User: Which surface of (S)-2-haloacid dehalogenase 4A from Actinomycetes does this 70-residue minibinder cover?

Target: MLCVFDINETLLDLAPLDDVFGSAEARRAWFAQVIHTALTITATGGYRDFAAIAGAAADEDVRPKVGPVLRGLPAHPDVPGGLTRLREAGFTLVALGNSPLATIEAQMSNSGLRDHFTAVFSAEQAGALKPAAAPYRTVLGAYPGQDAIMIAAHGWDIAGAAAAGLRTAFVERPGQRQLPGGPTADFSAPDIEVLATKLIEAGTAR

Starting binder: QEDFDLSAEGLAEFLAELREENPDFADFFERLASQYLRYAERGEADAPESRVLRRQLNEHIRAFLERLSQ

The predicted pose of the binder on its target:
């Protein structure tokens, strides 16, 4: 089975950005604006570099700090162990993010997660941001004939993946919820360690 | 483990095969390849950005060929 991981918030802890914006609330508001802008651009048939959106949503005095902190975000404590358990159980792990490829590679290297992943994918080369279909279909096309599951802490990502035909797993990171009235993920767990247990047990039960 | 032919000709041959198999992945791969080839055409094949693209291209080719054994 192919596990497709979202990166920001799902694998990487955004909390270091709280200091850049002055509070957790301000950082959450900034990230919500980034997502809302990305969704709006995508829904109107456009494309814009996700890093450019992230920068434009930040005030000029904090903007220069966003990129460096974002590239250095740590993994959540549950992530390395959970990824190891999935790999040892025979799952193939890939990442799919909206950030530019260079940003994703830096994040994966700096967090120490890169070696867990067979490949990393960016919506940049797909020519459309998630939740448009193209990023998800790109991953499915690279791994033909495999059952694939999207693992994400964001309701819009779960919805995009489900619409593209992936199975879905929601990671219940603080402050994140599945979309009200939207699709419910096939799995949910409070973190990646618990999710790994659920996915391994489900694979064994087949 | 070997590096694949990442010349314009080598990448074009692989892209032709991808287009028959999966158009969305072929479009993705073509964008990735085009970014890499622009560095190579400028004599910048060893730049850090180009090395990332080269690693990505080799990883995707290897994974596709390993999965698509028919």
């Amino acid at each position: 089975m192919l596990c497709v991981f979202d990166i920001n918030e799902t694998l990487l802890d955004l909390a270091p950005l709280d200091d850049v914006f002055g509070s957790a609330e301000a950082r959450r508001a900034w990230f919500a604006q980034v997502i809302h802008t990305a969704l709006t651009i995508t829904a109107t048939g456009g494309y814009r570099d996700f890093a450019a959106i992230a920068g434009a949503a930040a005030d000029e005095d904090v903007r220069p700090k966003v990129g460096p902190v974002l590239r250095g975000l740590p993994a959540h404590p549950d992530v390395p162990g959970g990824l190891t358990r999935l790999r040892e159980a025979g799952f193939t792990l890939v990442a799919l993010g909206n950030s530019p490829l260079a940003t994703i590679e830096a994040q994966m290297s700096n967090s120490g997660l890169r070696d867990h992943f067979t490949a990393v994918f960016s919506a940049e080369q797909a020519g459309a941001l998630k939740p448009a279909a193209a990023p998800y279909r790109t991953v499915l096309g690279a791994y033909p004939g495999q059952d694939a599951i999207m693992i994400a802490a964001h309701g819009w990502d779960i919805a995009g993946a489900a619409a593209a035909g992936l199975r879905t797993a929601f990671v219940e990171r603080p402050g994140q919820r599945q979309l009200p009235g939207g699709p419910t993920a096939d799995f949910s767990a409070p973190d990646i360690e618990v999710l790994a247990t659920k996915l391994i047990e489900a694979g064994t039960a087949r | 483990q070997e590096d694949f032919d990442l010349s314009a000709e080598g990448l074009a041959e692989f892209l032709a095969e991808l287009r028959e198999e999966n158009p969305d992945f072929a479009d993705f791969f073509e964008r990735l390849a085009s970014q890499y080839l622009r560095y190579a055409e400028r004599g910048e094949a060893d730049a850090p950005e180009s090395r990332v693209l080269r690693r990505q291209l080799n990883e995707h080719i290897r994974a596709f060929l390993e999965r698509l054994s028919q």

Advisor: It lays its second and third helices across a target strand and the neighbouring helices and loops, a patch of mixed nonpolar, polar and charged groups. However plausible they seem, the structures and binding effects described here are computed, not measured.

User: What does p.Ala63Trp do in binder helix 3, where alanine rests against target Tyr143?

Advisor: The design ranks lower, and the starting binder remains the current lead. The tryptophan cannot be placed reliably, so crowding by its large ring is only a guess.

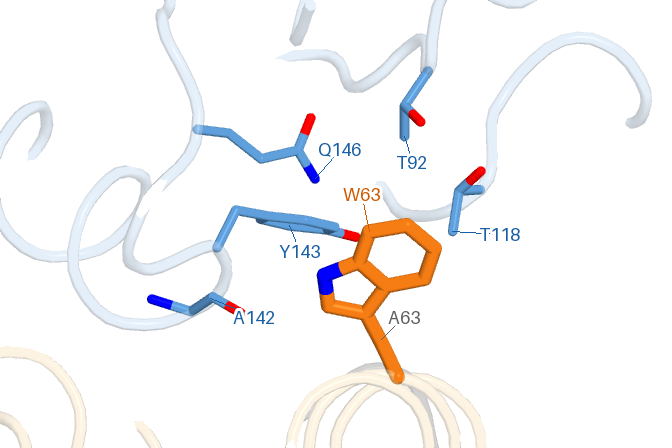
Binder p.Ala63Trp near target Ala142 and Tyr143, with the old side chain gray, the new one orange and target residues blue. These views use one predicted model apiece and draw its polar contacts as dashes; the description keeps to bonds found in a majority of the models.

User: Binder Val52, in the same helix, touches target Glu105. How does p.Val52Ala fare?

Advisor: It ranks about level, so valine stays. Alanine still reaches Glu105, and binder Gln56 gains contact with target Val120. Valine's extra methyl groups seem to add little here.

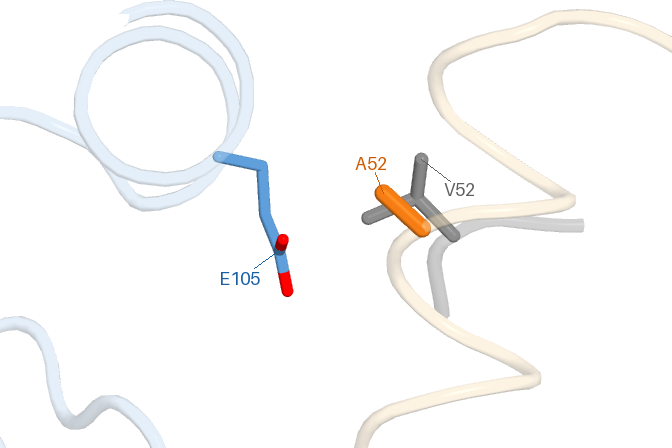
Binder p.Val52Ala beside target Glu105.

User: In helix 2, binder Arg31 lies against target Gln125 and hydrogen-bonds to the backbone there and at Ala126. What about p.Arg31Ser?

Advisor: This is expected to be a weaker binder and is dropped. No dependable placement emerges for serine, but it is probably too short to make arginine's backbone bonds.

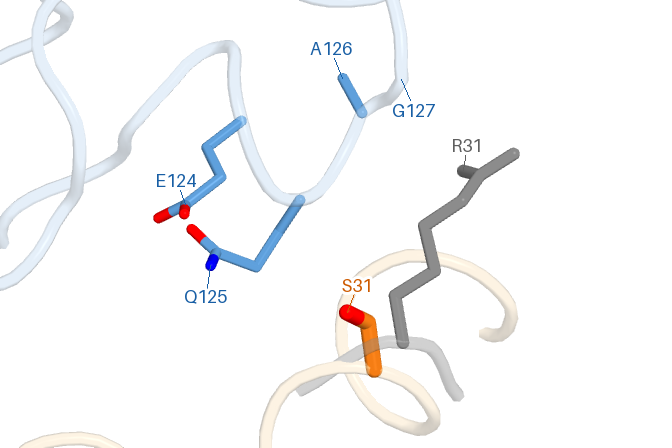
Binder p.Arg31Ser with target Gln125 and Ala126.

User: Binder Phe28, also in helix 2, sits among target Phe121, Gln125, Ala126 and Thr138. What follows from p.Phe28Tyr?

Advisor: The modelled interface improves greatly, making this the current lead. Tyrosine keeps those contacts and adds a hydrogen bond to the backbone of target Ser122. In this version of the binder, the gain may come from giving the backbone a polar partner while preserving the ring's packing.

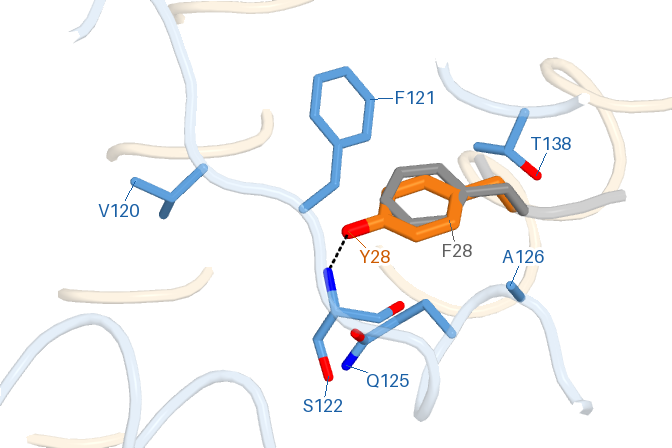
Binder p.Phe28Tyr among target Phe121, Ser122, Gln125, Ala126 and Thr138.

User: And p.Gln56Ser in helix 3? The binder's glutamine touches target Leu101 and hydrogen-bonds to Glu105 and the Val120 backbone.

Advisor: It ranks higher and is carried forward alongside Tyr28. Serine only grazes Leu101 and Val120, while binder Val52 now meets Leu101. The lost hydrogen bonds do not explain a gain; perhaps a smaller side chain lets the helix settle more comfortably.

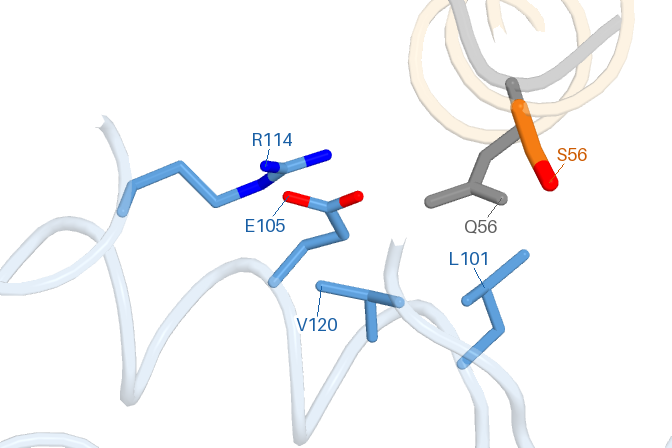
Binder p.Gln56Ser near target Leu101, Glu105 and Val120.

User: With binder Val52 now against target Leu101 and Glu105, what does p.Val52Trp bring?

Advisor: The modelled interface deteriorates, so valine is retained. Tryptophan keeps Glu105 but trades Leu101 for target Ala102. Binder Arg55 switches its salt bridge from target Glu105 to Asp115, and binder Asp24 gains one with target Arg137. The bulky ring probably disturbs how helix 3 sits.

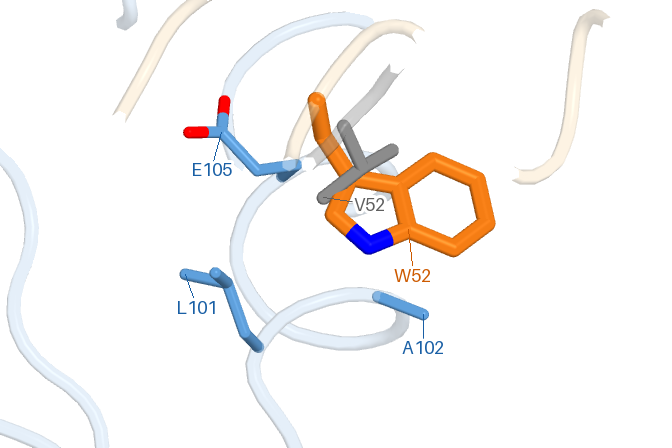
Binder p.Val52Trp with target Leu101, Ala102 and Glu105.

User: In the current lead, Asp24 of helix 2 leans on target Arg137. How does p.Asp24Glu compare?

Advisor: The ranking hardly moves, and aspartate stays. Glutamate keeps the contact and forms a salt bridge with Arg137, whose benefit may be offset by competition from water and the longer side chain's flexibility.

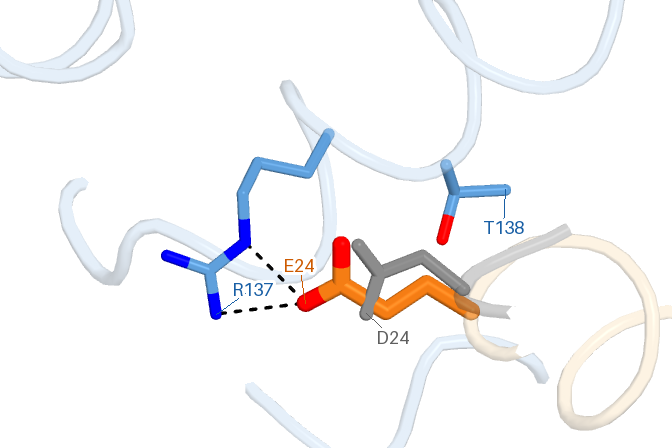
Binder p.Asp24Glu beside target Arg137 and Thr138.

User: Further along that helix, binder Leu32 touches target Gln125. What happens with p.Leu32Val?

Advisor: This step makes no clear difference and is not adopted. Valine still meets Gln125, and binder Ala63 regains contact with target Tyr143. Either branched nonpolar side chain appears adequate.

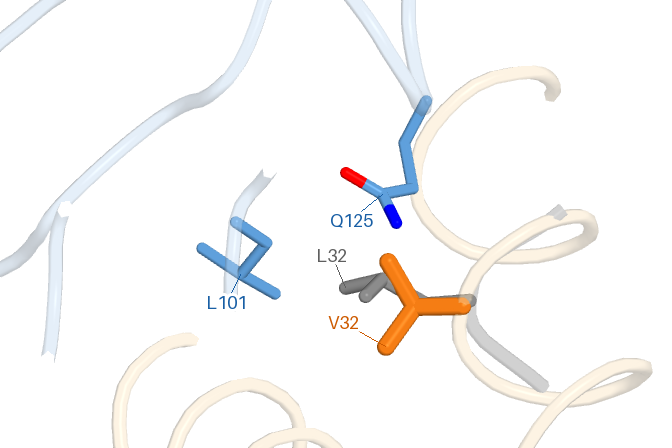
Binder p.Leu32Val near target Leu101 and Gln125.

User: Binder Arg67, near the end of helix 3, contacts target Pro144 and hydrogen-bonds to the Ala142 backbone. What of p.Arg67Ala?

Advisor: The result is expected to be a stronger binder and becomes the current lead. Alanine nestles against target Tyr143 and Pro144. Binder Ala63 also meets Tyr143, and binder Phe64 reaches Ala142 and Pro144, although binder Phe25 loses target Phe121. Removing the long, charged side chain plausibly lets the helix lie closer to this largely nonpolar stretch.

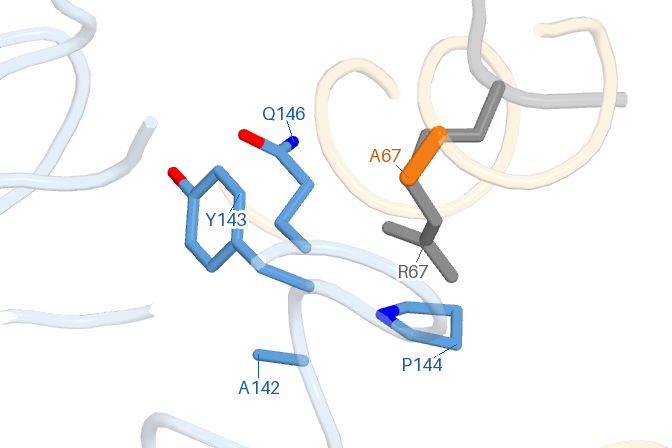
Binder p.Arg67Ala with target Ala142, Tyr143 and Pro144.

User: Asn22, in a binder loop, rests on target Gly141. Where does p.Asn22Ser rank?

Advisor: Roughly alongside the current lead, which keeps asparagine. Serine holds the contact and adds a hydrogen bond to the Gly141 backbone, perhaps merely replacing a bond to water.

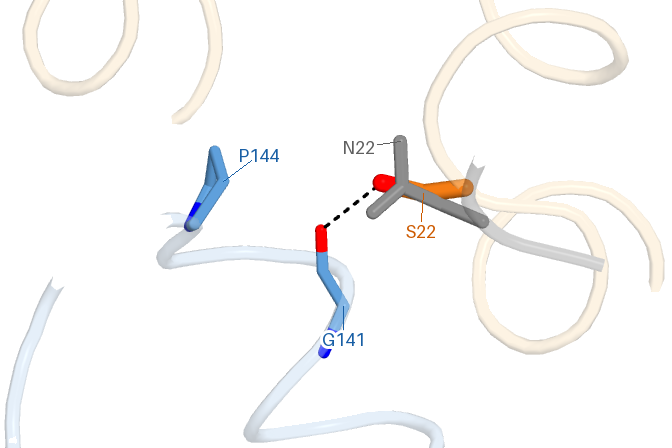
Binder p.Asn22Ser near target Gly141 and Pro144.

User: Binder Glu59 in helix 3 forms a salt bridge with target Arg114, touches Ala119 and lies near the similarly charged Glu105. What does p.Glu59Asp change?

Advisor: The modelled interface is about as good as before, so glutamate remains. Aspartate preserves all those relationships, and binder His60 gains a hydrogen bond to the target's Val120 backbone. An acid of either length seems able to pair with Arg114.

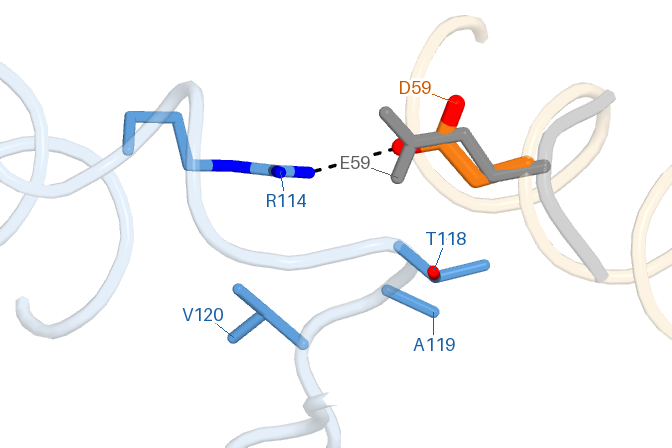
Binder p.Glu59Asp beside target Arg114 and Ala119.

User: Binder Tyr28 contacts target Phe121, Gln125, Ala126 and Thr138 and bonds to the Ser122 backbone. What does the reversal, p.Tyr28Phe, do now?

Advisor: It ranks about the same, and tyrosine stays. The ring contacts persist without the Ser122 bond. Binder His60 gains a hydrogen bond to the backbone of target Val120, and binder Asn22 swaps its packing against target Gly141 for a backbone bond. These may compensate, or the substitutions at binder positions 56 and 67 may have made the hydroxyl dispensable. Its earlier large benefit apparently depends on context.

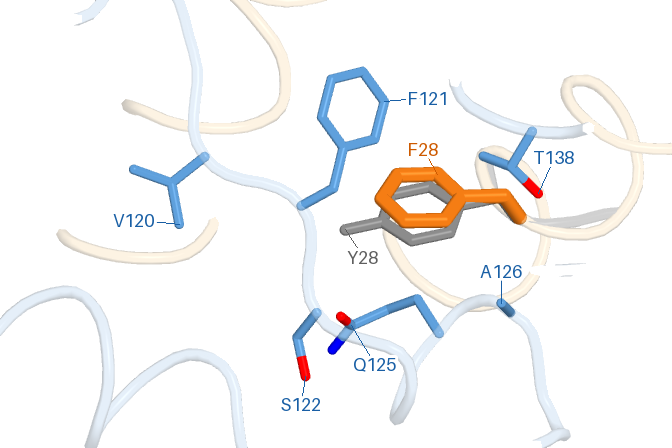
Binder p.Tyr28Phe among target Phe121, Ser122, Gln125, Ala126 and Thr138.

User: Binder Phe25 in helix 2 covers target Gly141 and Ala142. How does p.Phe25Leu turn out?

Advisor: It ranks far lower and is discarded. Leucine touches only Ala142, and binder Phe64 loses its contacts with target Ala142 and Pro144. Glycine and alanine leave a shallow surface that likely suits a broad, flat ring, which may also support the packing of helix 3.

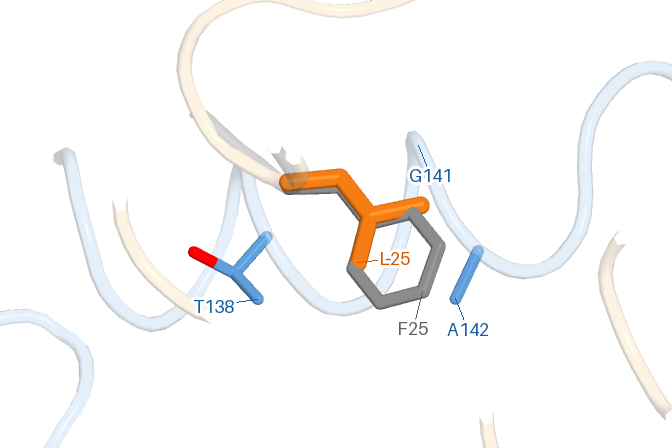
Binder p.Phe25Leu with target Gly141 and Ala142.

User: What about p.Ala67Leu, where the binder's alanine meets target Tyr143 and Pro144?

Advisor: Predicted binding is essentially unchanged, so alanine is kept. Leucine holds both contacts and extends to target Gln146. This suggests that the earlier gain owes more to removing arginine than to alanine's small size.

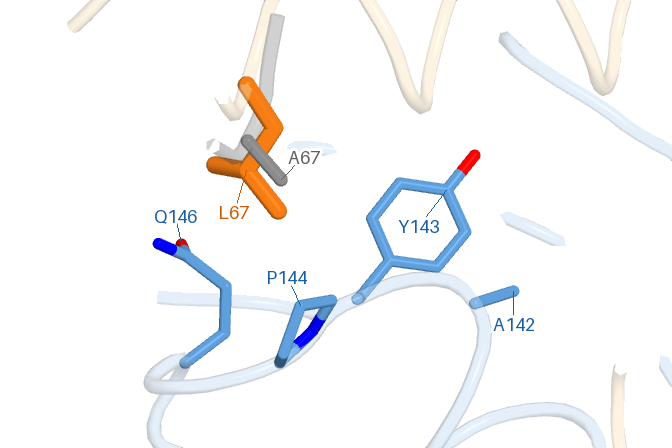
Binder p.Ala67Leu near target Tyr143, Pro144 and Gln146.

User: Binder Arg55 in helix 3 lies against target Arg114, another positive residue. What is the effect of p.Arg55Pro?

Advisor: The step comes out about even and leaves the current lead in place. Proline makes no lasting target contact, while binder Val52 picks up target Ala102. Relief from charge repulsion might balance the lost contact and proline's tendency to strain helices.

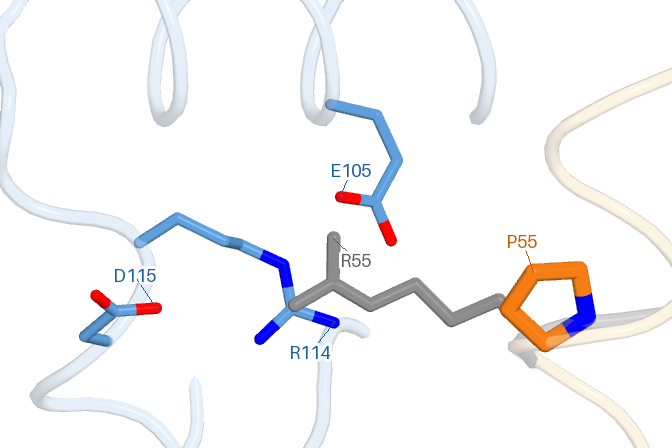
Binder p.Arg55Pro with target Glu105, Arg114 and Asp115.

User: Which design is best overall, and what does this target want?

Advisor: The best carries p.Phe28Tyr, p.Gln56Ser and p.Arg67Ala. It ranks far higher than the start, and its interface is predicted with confidence.

Its sequence is: QEDFDLSAEGLAEFLAELREENPDFADYFERLASQYLRYAERGEADAPESRVLRRSLNEHIRAFLEALSQ

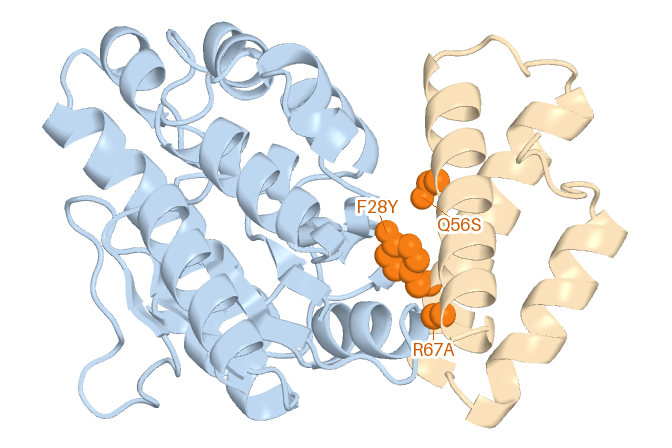
The whole final complex, with the target pale blue, the binder pale orange and side chains that differ from the start as orange spheres.

The predictions favor an aromatic centre on binder helix 2: Phe25 over target Gly141 and Ala142, and a ring at position 28 against target Phe121, Gln125, Ala126 and Thr138. Tyrosine matches or beats phenylalanine at 28, depending on context. Nearby, they favor binder Arg31, which reaches the target backbone at Gln125 and Ala126.

On binder helix 3, they favor serine over glutamine at 56, a modest side chain at 52, and alanine or leucine at 67 against target Tyr143 and Pro144. Either acid serves at binder position 59 opposite target Arg114, while extra polar bonds from binder positions 22 and 24 bring no clear gain. The binder choices they weigh against are tryptophan at 52 or 63, serine at 31, arginine at 67 and especially leucine at 25.